Edits to a nanobody against an RNA polymerase sigma factor 70 region 4 type 2 domain-containing protein from Clostridia

Target sequence: MKSGLNIDNEIIFFAYKFAYRLCGNRKAAEKLVEFSIEGHYKHCQDNSLLLLKGIWQEFVKYYGFIEFQEGAEVQKILLSLPVQLRCGVILKDIFKYDYEQIAQVLSITPQEVQKIVAQGRRRVVASRKMLTEETIKG

Starting nanobody, numbered sequentially along the chain: QVQLQESGGGLVQAGGSLRLSCAASAATLSTYSVGWYRQAPGKERAAAAAASPDGSTRAADSVKGRFTISRDNAKNTVYLQMNSLKPEDTAVYYCAAWDIYSPYRAYWGQGTQVTVSS

Co-folded model of the target and the binder:
Amino acid sequence: MKSGLNIDNEIIFFAYKFAYRLCGNRKAAEKLVEFSIEGHYKHCQDNSLLLLKGIWQEFVKYYGFIEFQEGAEVQKILLSLPVQLRCGVILKDIFKYDYEQIAQVLSITPQEVQKIVAQGRRRVVASRKMLTEETIKG
Amino acid sequence: QVQLQESGGGLVQAGGSLRLSCAASAATLSTYSVGWYRQAPGKERAAAAAASPDGSTRAADSVKGRFTISRDNAKNTVYLQMNSLKPEDTAVYYCAAWDIYSPYRAYWGQGTQVTVSS
């Protein structure tokens, strides 16, 4: 039996970082990772993109069930995005994947990823401007 | 462009049961996840239960064992069976649906009032 203990811990932490950015809630993110690994563990051992794809697929099944909680400014802005735009911005701007890699995770074309990321970025910029103006005024 | 309409709400005594229905139109729910949410007076809207297209379900801890979500794809309808009702279950109950293959914000119904008397 091959030991995957160290790899499993790093994979779990990696999966959690992505899940947390989607959910904004520690308990929801932990459950999302738990369910995703149970369904995809064997297929994800050597491919981080398949793990992220599994997390995304599980998230979209139940995201309406998740009680999002307030977090730091960046997390509040992410939670304000429609979930596909949110995922695109997370993968592109936080995880630094290219459009082809993101397309694999989202199961869409790279051209559609480019549109999603552009739309998400525009909403992030608008949200940051509104938060800055509110802070200055009050 | 899914349209959702809840029904089955009403007045019920503590310990009683109700079955809520959510009929979908304008689109079939075969690829959608569905959920029931509730908003009690003065509180934020909270999730009660959800079902995925593959038949798996989840429920909030506060309703586990008492509420059961189910769907009938032939009737394009989602149900919430609520048993052992308590006064704290009093709320407006909303049905929601979201497409797992083209995820956007969920589509919502108008809500149905459930009132549980002591």

Every structure described here, and every gain, loss or tie in binding, was computed rather than measured.

Mutant 1. The Ala106Trp variant, modelled in complex with the target, was seemingly a weaker binder than the starting design. Ala106, in CDR3, had only grazed the target's Tyr63, and with tryptophan there the nanobody could not be placed reliably. The large indole ring may have been hard to accommodate at the edge of the interface. The starting design remained the running best.

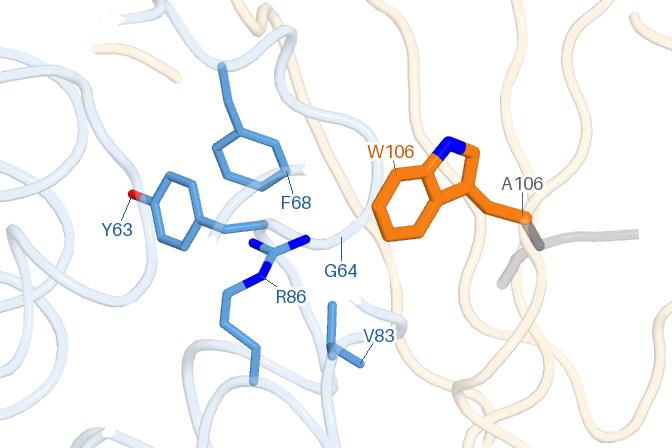
Ala106Trp near the target's Tyr63, Gly64 and Phe68, with the old side chain gray, the new one orange and target residues blue. These views use one predicted model apiece and draw its polar contacts as dashes; the text follows the consensus of the predictions, so the two can differ.

Mutant 2. Tried Trp98Tyr; binding to the target dropped, per model. Trp98, in CDR3, had hydrogen-bonded to the backbone of the target's Val60 and Lys61 while packing along its helical stretch from Lys61 to Gly64. The tyrosine mutant had no dependable binding geometry. Although also aromatic, tyrosine has a smaller ring and holds its hydrogen-bond donor elsewhere, so it probably could not do both jobs. Trp98 stayed.

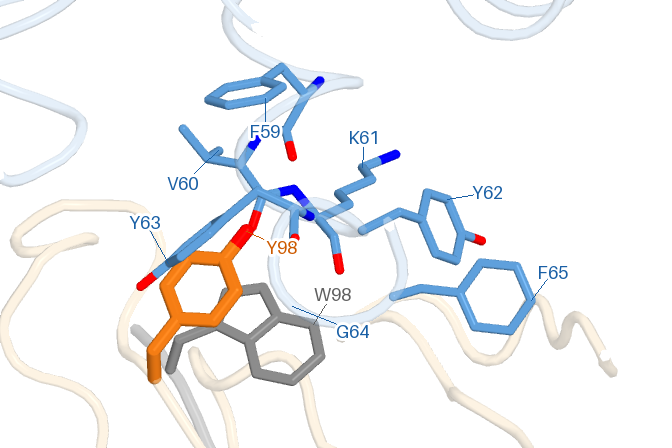
Trp98Tyr laid onto the earlier pose, with target residues Phe59 to Phe65.

Mutant 3. Consider Asp54Phe/Arg58Asn. Relative to the running best, predicted affinity was lowered. Both positions lie in CDR2, where Asp54 had formed a salt bridge with the target's Lys61, and Arg58 had paired with the target's Glu58 while lying against its Phe35, Tyr62 and Phe65. No convincing complex emerged for the mutant. Phenylalanine cannot form a salt bridge and asparagine offers little packing surface, so either edit could have been responsible. Neither was kept.

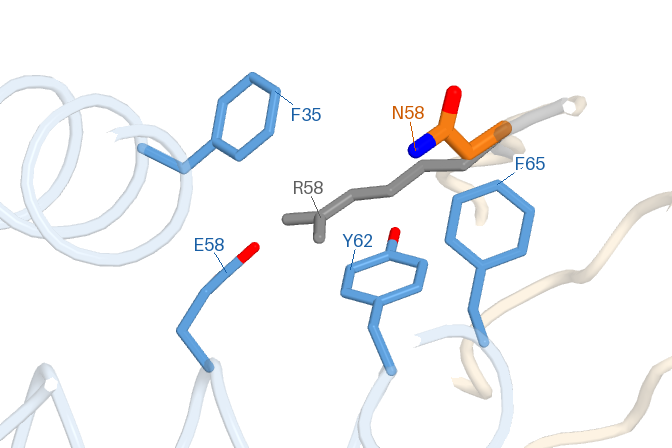
The Arg58Asn edit laid onto the earlier pose, with the target's Phe35, Glu58, Tyr62 and Phe65.

Mutant 4. With Asp99Asn introduced, the model showed tighter binding. This CDR3 residue had no consistent contact with the target before or after the edit, although the binder's Tyr104 gained a hydrogen bond to the target's Arg123. Removing a negative charge while keeping the side chain's shape may have changed how the loop settled, but the contacts did not establish a cause. This mutant became the running best.

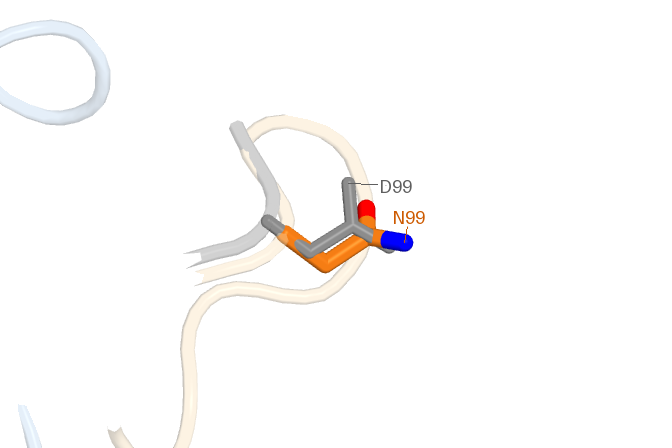
Asp99Asn, with no target residue close enough to be drawn.

Mutant 5. The Ile100Met variant was seemingly a weaker binder in the modelled complex. Ile100, in CDR3, had rested against the target's Val60 and Lys61, whereas methionine reached only Val60. The binder's Arg58 gained a hydrogen bond to the target's Tyr62, but its Ser56 lost one, and packing disappeared between Arg58 and the target's Phe65 and between Pro103 and the target's Trp56. Branched isoleucine probably seated the loop better than flexible methionine, and it was retained.

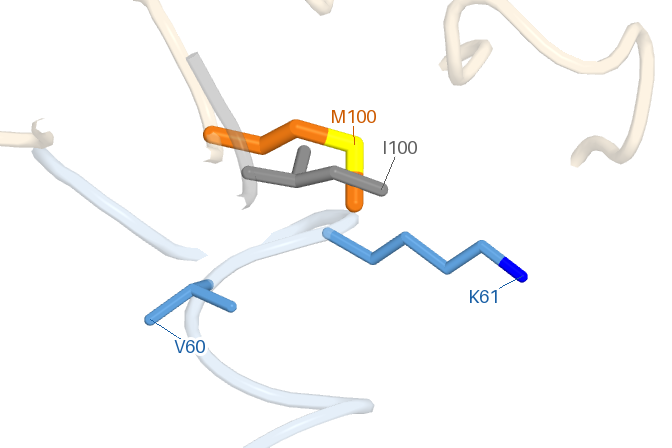
Ile100Met beside the target's Val60 and Lys61.

Mutant 6. Tried Ser52Ala; binding held steady, per model. In the running best, this CDR2 serine lay against the target's Lys61, and alanine kept that contact while also touching the target's Tyr62. The hydroxyl therefore seemed dispensable, and either small side chain fitted. With no clear advantage, the edit was not carried forward.

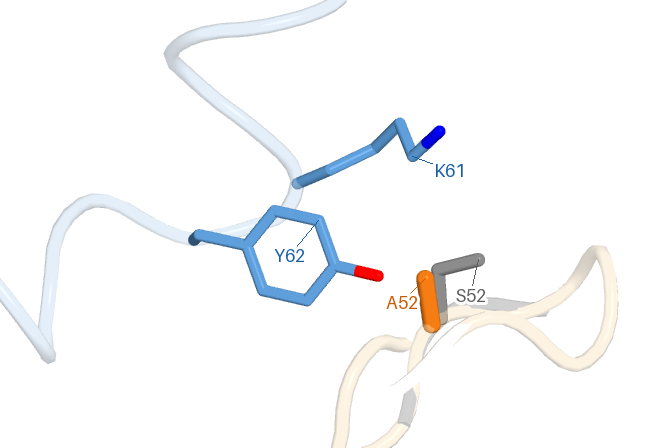
Ser52Ala beside the target's Lys61 and Tyr62.

Mutant 7. Consider Ser33Gln. Against the running best, predicted affinity was sharply lowered. Ser33, in CDR1, had hydrogen-bonded to the backbone of the target's Lys61, and the glutamine mutant found no reliable seat on the target. Glutamine can donate a hydrogen bond too, but it is much longer, and a site this close to the target's main chain probably had no room for it. Ser33 was kept.

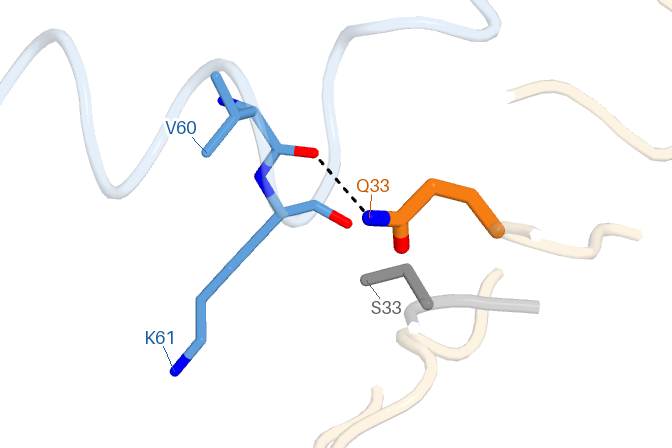
Ser33Gln near the target's Val60 and Lys61.

Mutant 8. When Arg58Pro was introduced, the prediction was looser binding. Arginine had supplied a salt bridge to the target's Glu58 and a long side chain lying against its Phe35, Tyr62 and Phe65. With proline, the arrangement of the complex was uncertain. Proline has little reach toward those rings and may also have distorted the backbone at the end of CDR2. The edit was discarded.

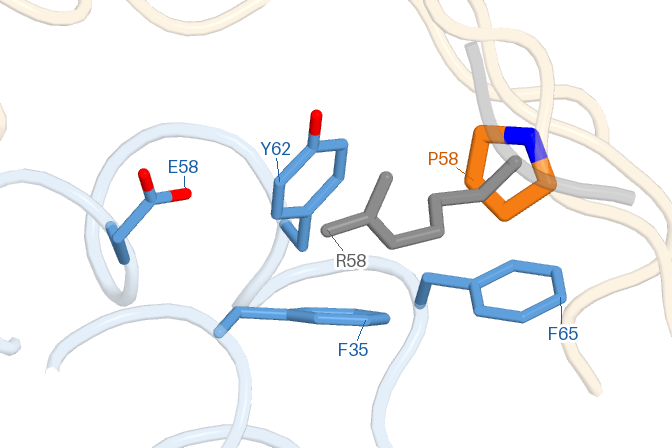
Arg58Pro with the target's Phe35, Glu58, Tyr62 and Phe65.

Mutant 9. Modelled with the target, the Arg105Ile variant was seemingly a stronger binder. Arg105, in CDR3, had only brushed the target's Tyr63, and in the starting design it had sat near the like charge of the target's Arg123. Isoleucine packed against the target's Gly64, and the binding pose shifted. The binder's Asn99 gained a backbone hydrogen bond to the target's Tyr63, while Ile100 met the target's Trp56 and formed a main-chain hydrogen bond with its Val83. In exchange, Pro103 left the target's Trp56 and Val60, and Tyr104 left its Pro82. A compact, uncharged side chain plausibly let CDR3 settle more favorably. This became the running best.

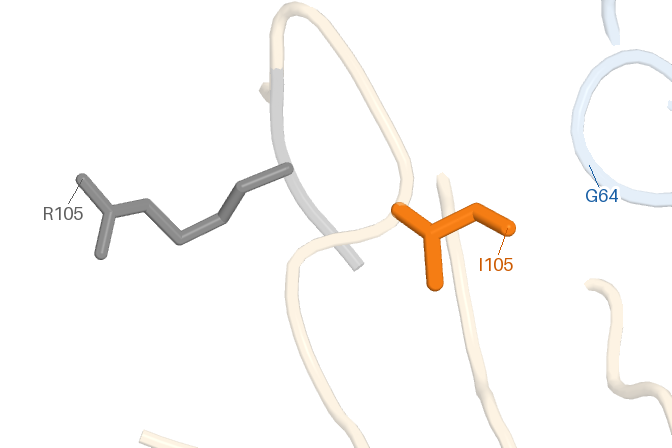
Arg105Ile at the target's Gly64, with the old binder laid onto the new pose.

Mutant 10. Tried Arg58Asp; binding dropped steeply, per model. Arg58 had by now formed salt bridges with the target's Glu38 and Glu58, besides covering its Phe35, Tyr62 and Phe65. The aspartate mutant gave no trustworthy complex. It likely suffered twice, by bringing a negative charge toward two glutamates and by being too short to cover the aromatic rings. The running best was unchanged.

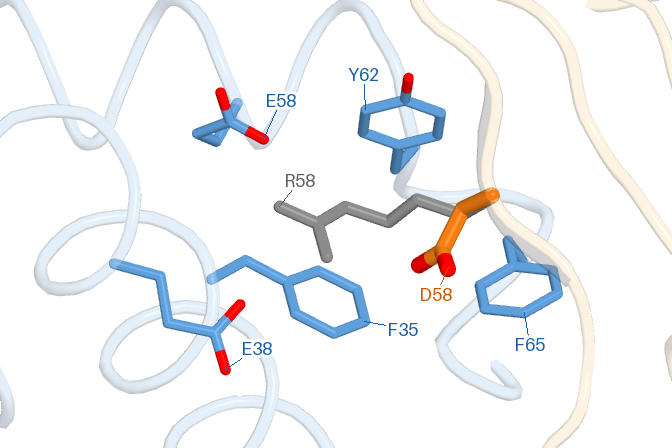
Arg58Asp laid onto the earlier pose, with the target's Phe35, Glu38, Glu58, Tyr62 and Phe65.

Mutant 11. Consider Asp54Arg/Tyr104Lys. Predicted affinity fell far below that of the running best. Asp54, in CDR2, had paired with the target's Lys61, and Tyr104, in CDR3, had leaned on the target's Phe68. The mutant could not be positioned with any certainty. Arginine would replace an attraction to Lys61 with repulsion, and lysine would put a charge where an aromatic contact had been, but their effects could not be separated. Both edits were dropped.

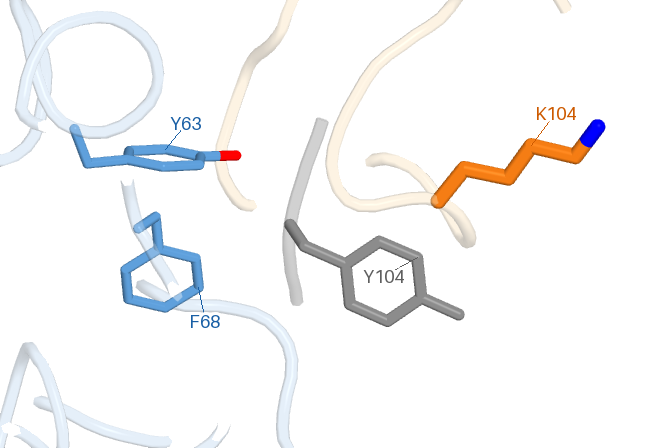
The Tyr104Lys edit laid onto the earlier pose, with the target's Tyr63 and Phe68.

Mutant 12. With Tyr104Ser in place, the model showed looser binding. Serine gave up the tyrosine's contact with the target's Phe68 and only skimmed its Tyr63. The binder's Pro103 gained packing against the target's Tyr63 and Val83, but Ile100 lost its hold on the target's Trp56 and Val83, including the main-chain hydrogen bond. Serine appeared to rearrange the loop without adding a useful contact of its own, and it was not kept.

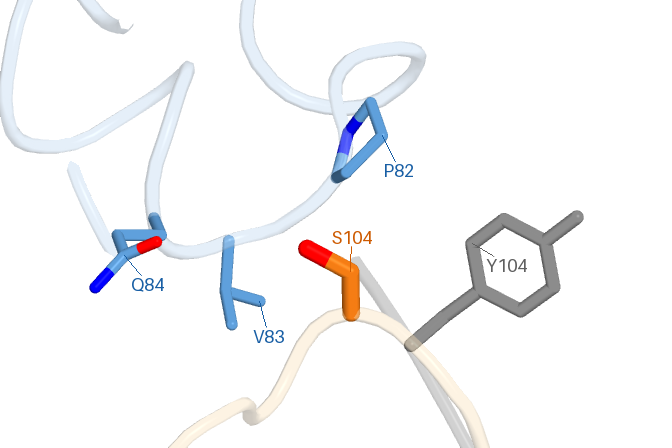
Tyr104Ser with the target's Pro82, Val83 and Gln84, the old binder laid onto the new pose.

Mutant 13. The Ser33Asp variant, modelled with the target, was seemingly a much weaker binder. Serine's hydrogen bond to the backbone of the target's Lys61 was again at stake, and no well-defined complex was found. Aspartate is larger and normally cannot donate a hydrogen bond, so it would make a poor partner for a backbone carbonyl. The serine stayed.

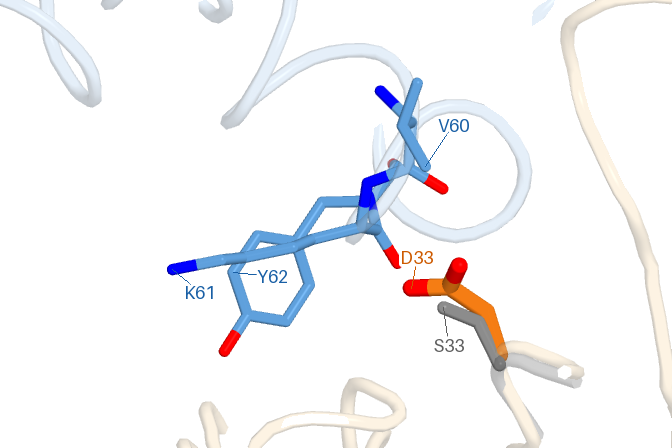
Ser33Asp laid onto the earlier pose, with the target's Val60, Lys61 and Tyr62.

Mutant 14. Tried Pro103Val; binding dropped, per model. Pro103, in CDR3, had packed against the target's Ser80 and Pro82 and hydrogen-bonded through its backbone to the target's Arg86. Valine added a contact with the target's Leu81 but lost that bond. The binder's Ala50, Trp98 and Asn99 also lost their respective contacts with the target's Phe65, Gly64 and Tyr63. Branching next to the backbone may have pulled the loop out of position. The edit was rejected.

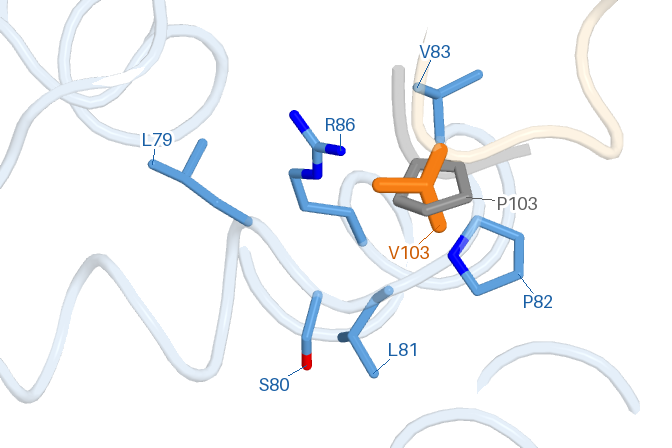
Pro103Val with target residues Leu79 to Val83 and Arg86.

Mutant 15. Consider Thr57Ile. Compared with the running best, expected affinity was lowered. The backbone of Thr57, in CDR2, had hydrogen-bonded to the target's Tyr62, which isoleucine scarcely reached. In CDR3, Ile100 also lost its main-chain bond to the target's Val83. Since both bonds involved the binder's backbone, the larger, nonpolar side chain probably acted indirectly, by nudging how the nanobody sat. Thr57 was retained.

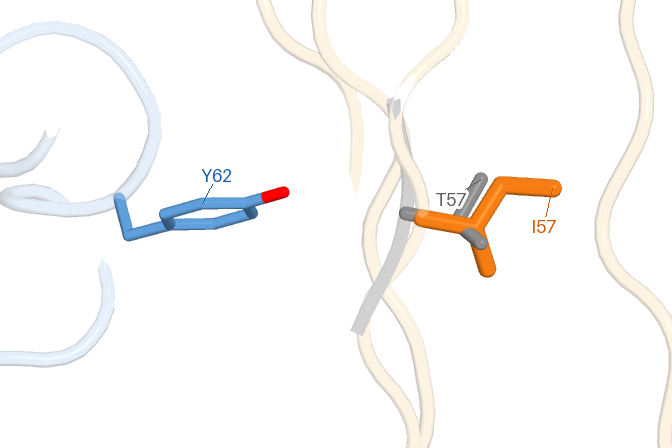
Thr57Ile beside the target's Tyr62.

Mutant 16. Introducing Tyr104Gly gave tighter binding in the model. The tyrosine's packing against the target's Phe68 was gone, but the glycine backbone hydrogen-bonded to the target's Tyr63, and the binder's Ser102 gained a hydrogen bond to the same residue. Because serine at position 104 had been predicted to weaken binding, simply shrinking the side chain was an unlikely explanation. Glycine's unusual backbone freedom more plausibly let the loop close around Tyr63. This mutant became the running best.

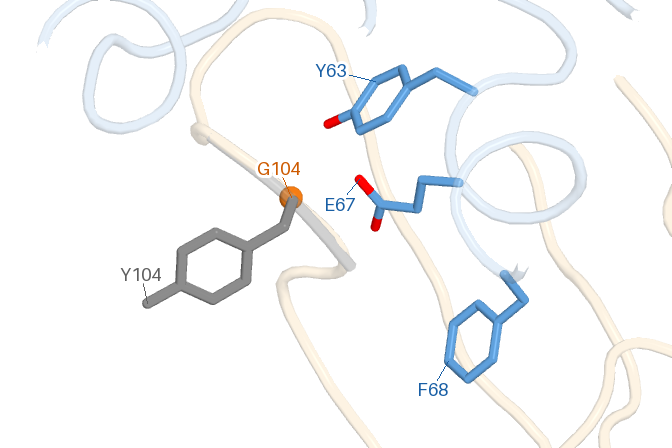
Tyr104Gly with the target's Tyr63, Glu67 and Phe68.

Mutant 17. The Arg58Trp/Pro103Arg variant was seemingly a stronger binder when modelled with the target. Trp58 kept the packing on the target's Tyr62 and Phe65 but gave up its Phe35 and the salt bridge to its Glu58. Arg103 lost the target's Pro82, yet kept the contact with its Ser80 and, unlike valine, the backbone bond to its Arg86. The binder's Ser56 switched from the target's Tyr62 to Lys61, framework Tyr37 moved its packing from the target's Gly64 to Phe65, and Ile100 stopped packing on the target's Val83. An indole plausibly suited the aromatic patch, but neither edit was tried alone, so neither could be credited. Both were carried forward.

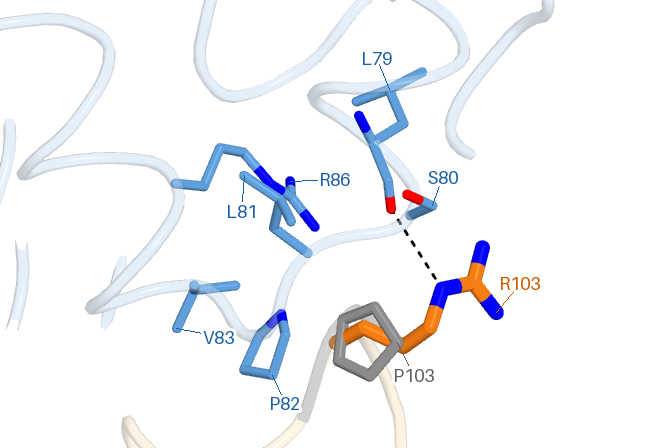
The Pro103Arg edit with target residues Leu79 to Val83 and Arg86.

Mutant 18. Tried Ser33Asn; binding fell sharply, per model. Where serine had bonded to the backbone of the target's Lys61, asparagine left the nanobody without a credible pose. It is neutral and can donate a hydrogen bond, so this outcome, together with those for glutamine and aspartate, pointed to size as the shared problem. The edit was not kept.

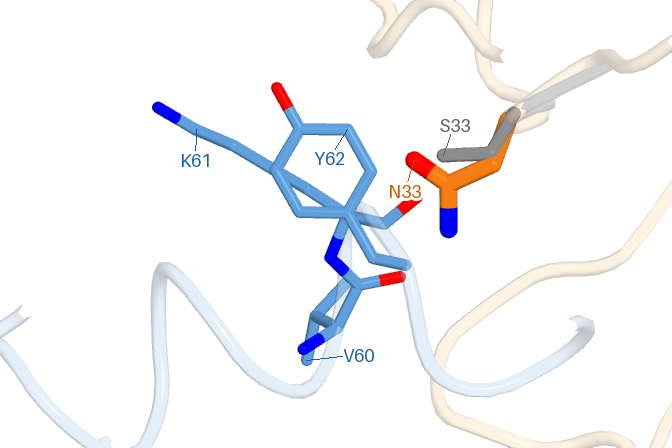
Ser33Asn laid onto the earlier pose, with the target's Val60, Lys61 and Tyr62.

The best design overall was mutant 17, carrying Arg58Trp/Asp99Asn/Pro103Arg/Tyr104Gly/Arg105Ile. It was predicted to bind far better than the starting design, and its interface was modelled with confidence.

Final sequence: QVQLQESGGGLVQAGGSLRLSCAASAATLSTYSVGWYRQAPGKERAAAAAASPDGSTWAADSVKGRFTISRDNAKNTVYLQMNSLKPEDTAVYYCAAWNIYSRGIAYWGQGTQVTVSS

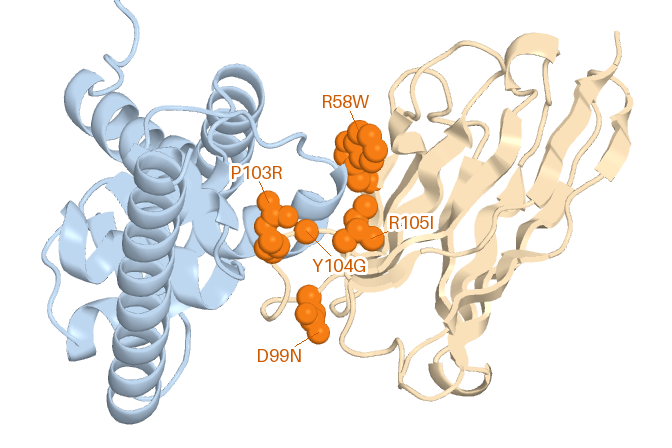
The whole final complex, with the target pale blue, the binder pale orange and the side chains that differ from the start as orange spheres.

The predictions favored a binder built around the target's helical stretch from Val60 to Phe65. Its backbone was met by the binder's small Ser33, broad Trp98 and framework Tyr37, while the binder's Asp54 paired with the target's Lys61 and position 52 accepted serine or alanine. The target's Tyr62 and Phe65 appeared to want a large packing surface at binder position 58, from arginine or, alongside Arg103, tryptophan, with Ala47 and Ala50 lying close by.

In CDR3, the models favored neutral Asn99, branched Ile100 against the target's Trp56, Val60 and Gln84, flexible Gly104, and nonpolar Ile105 against the target's Gly64. Much of this loop's grip came from its backbone, which bonded to the target's Tyr63, Val83, Gln84 and Arg86, so side chains there seemed to matter for loop shape as much as for direct contact.

The predictions argued against enlarging Ser33, putting proline or aspartate at 58, and introducing Thr57Ile, Trp98Tyr, Ile100Met, Pro103Val, Tyr104Ser or Ala106Trp. They also leaned toward keeping the negative charge at binder position 54, although it was only ever changed together with another residue.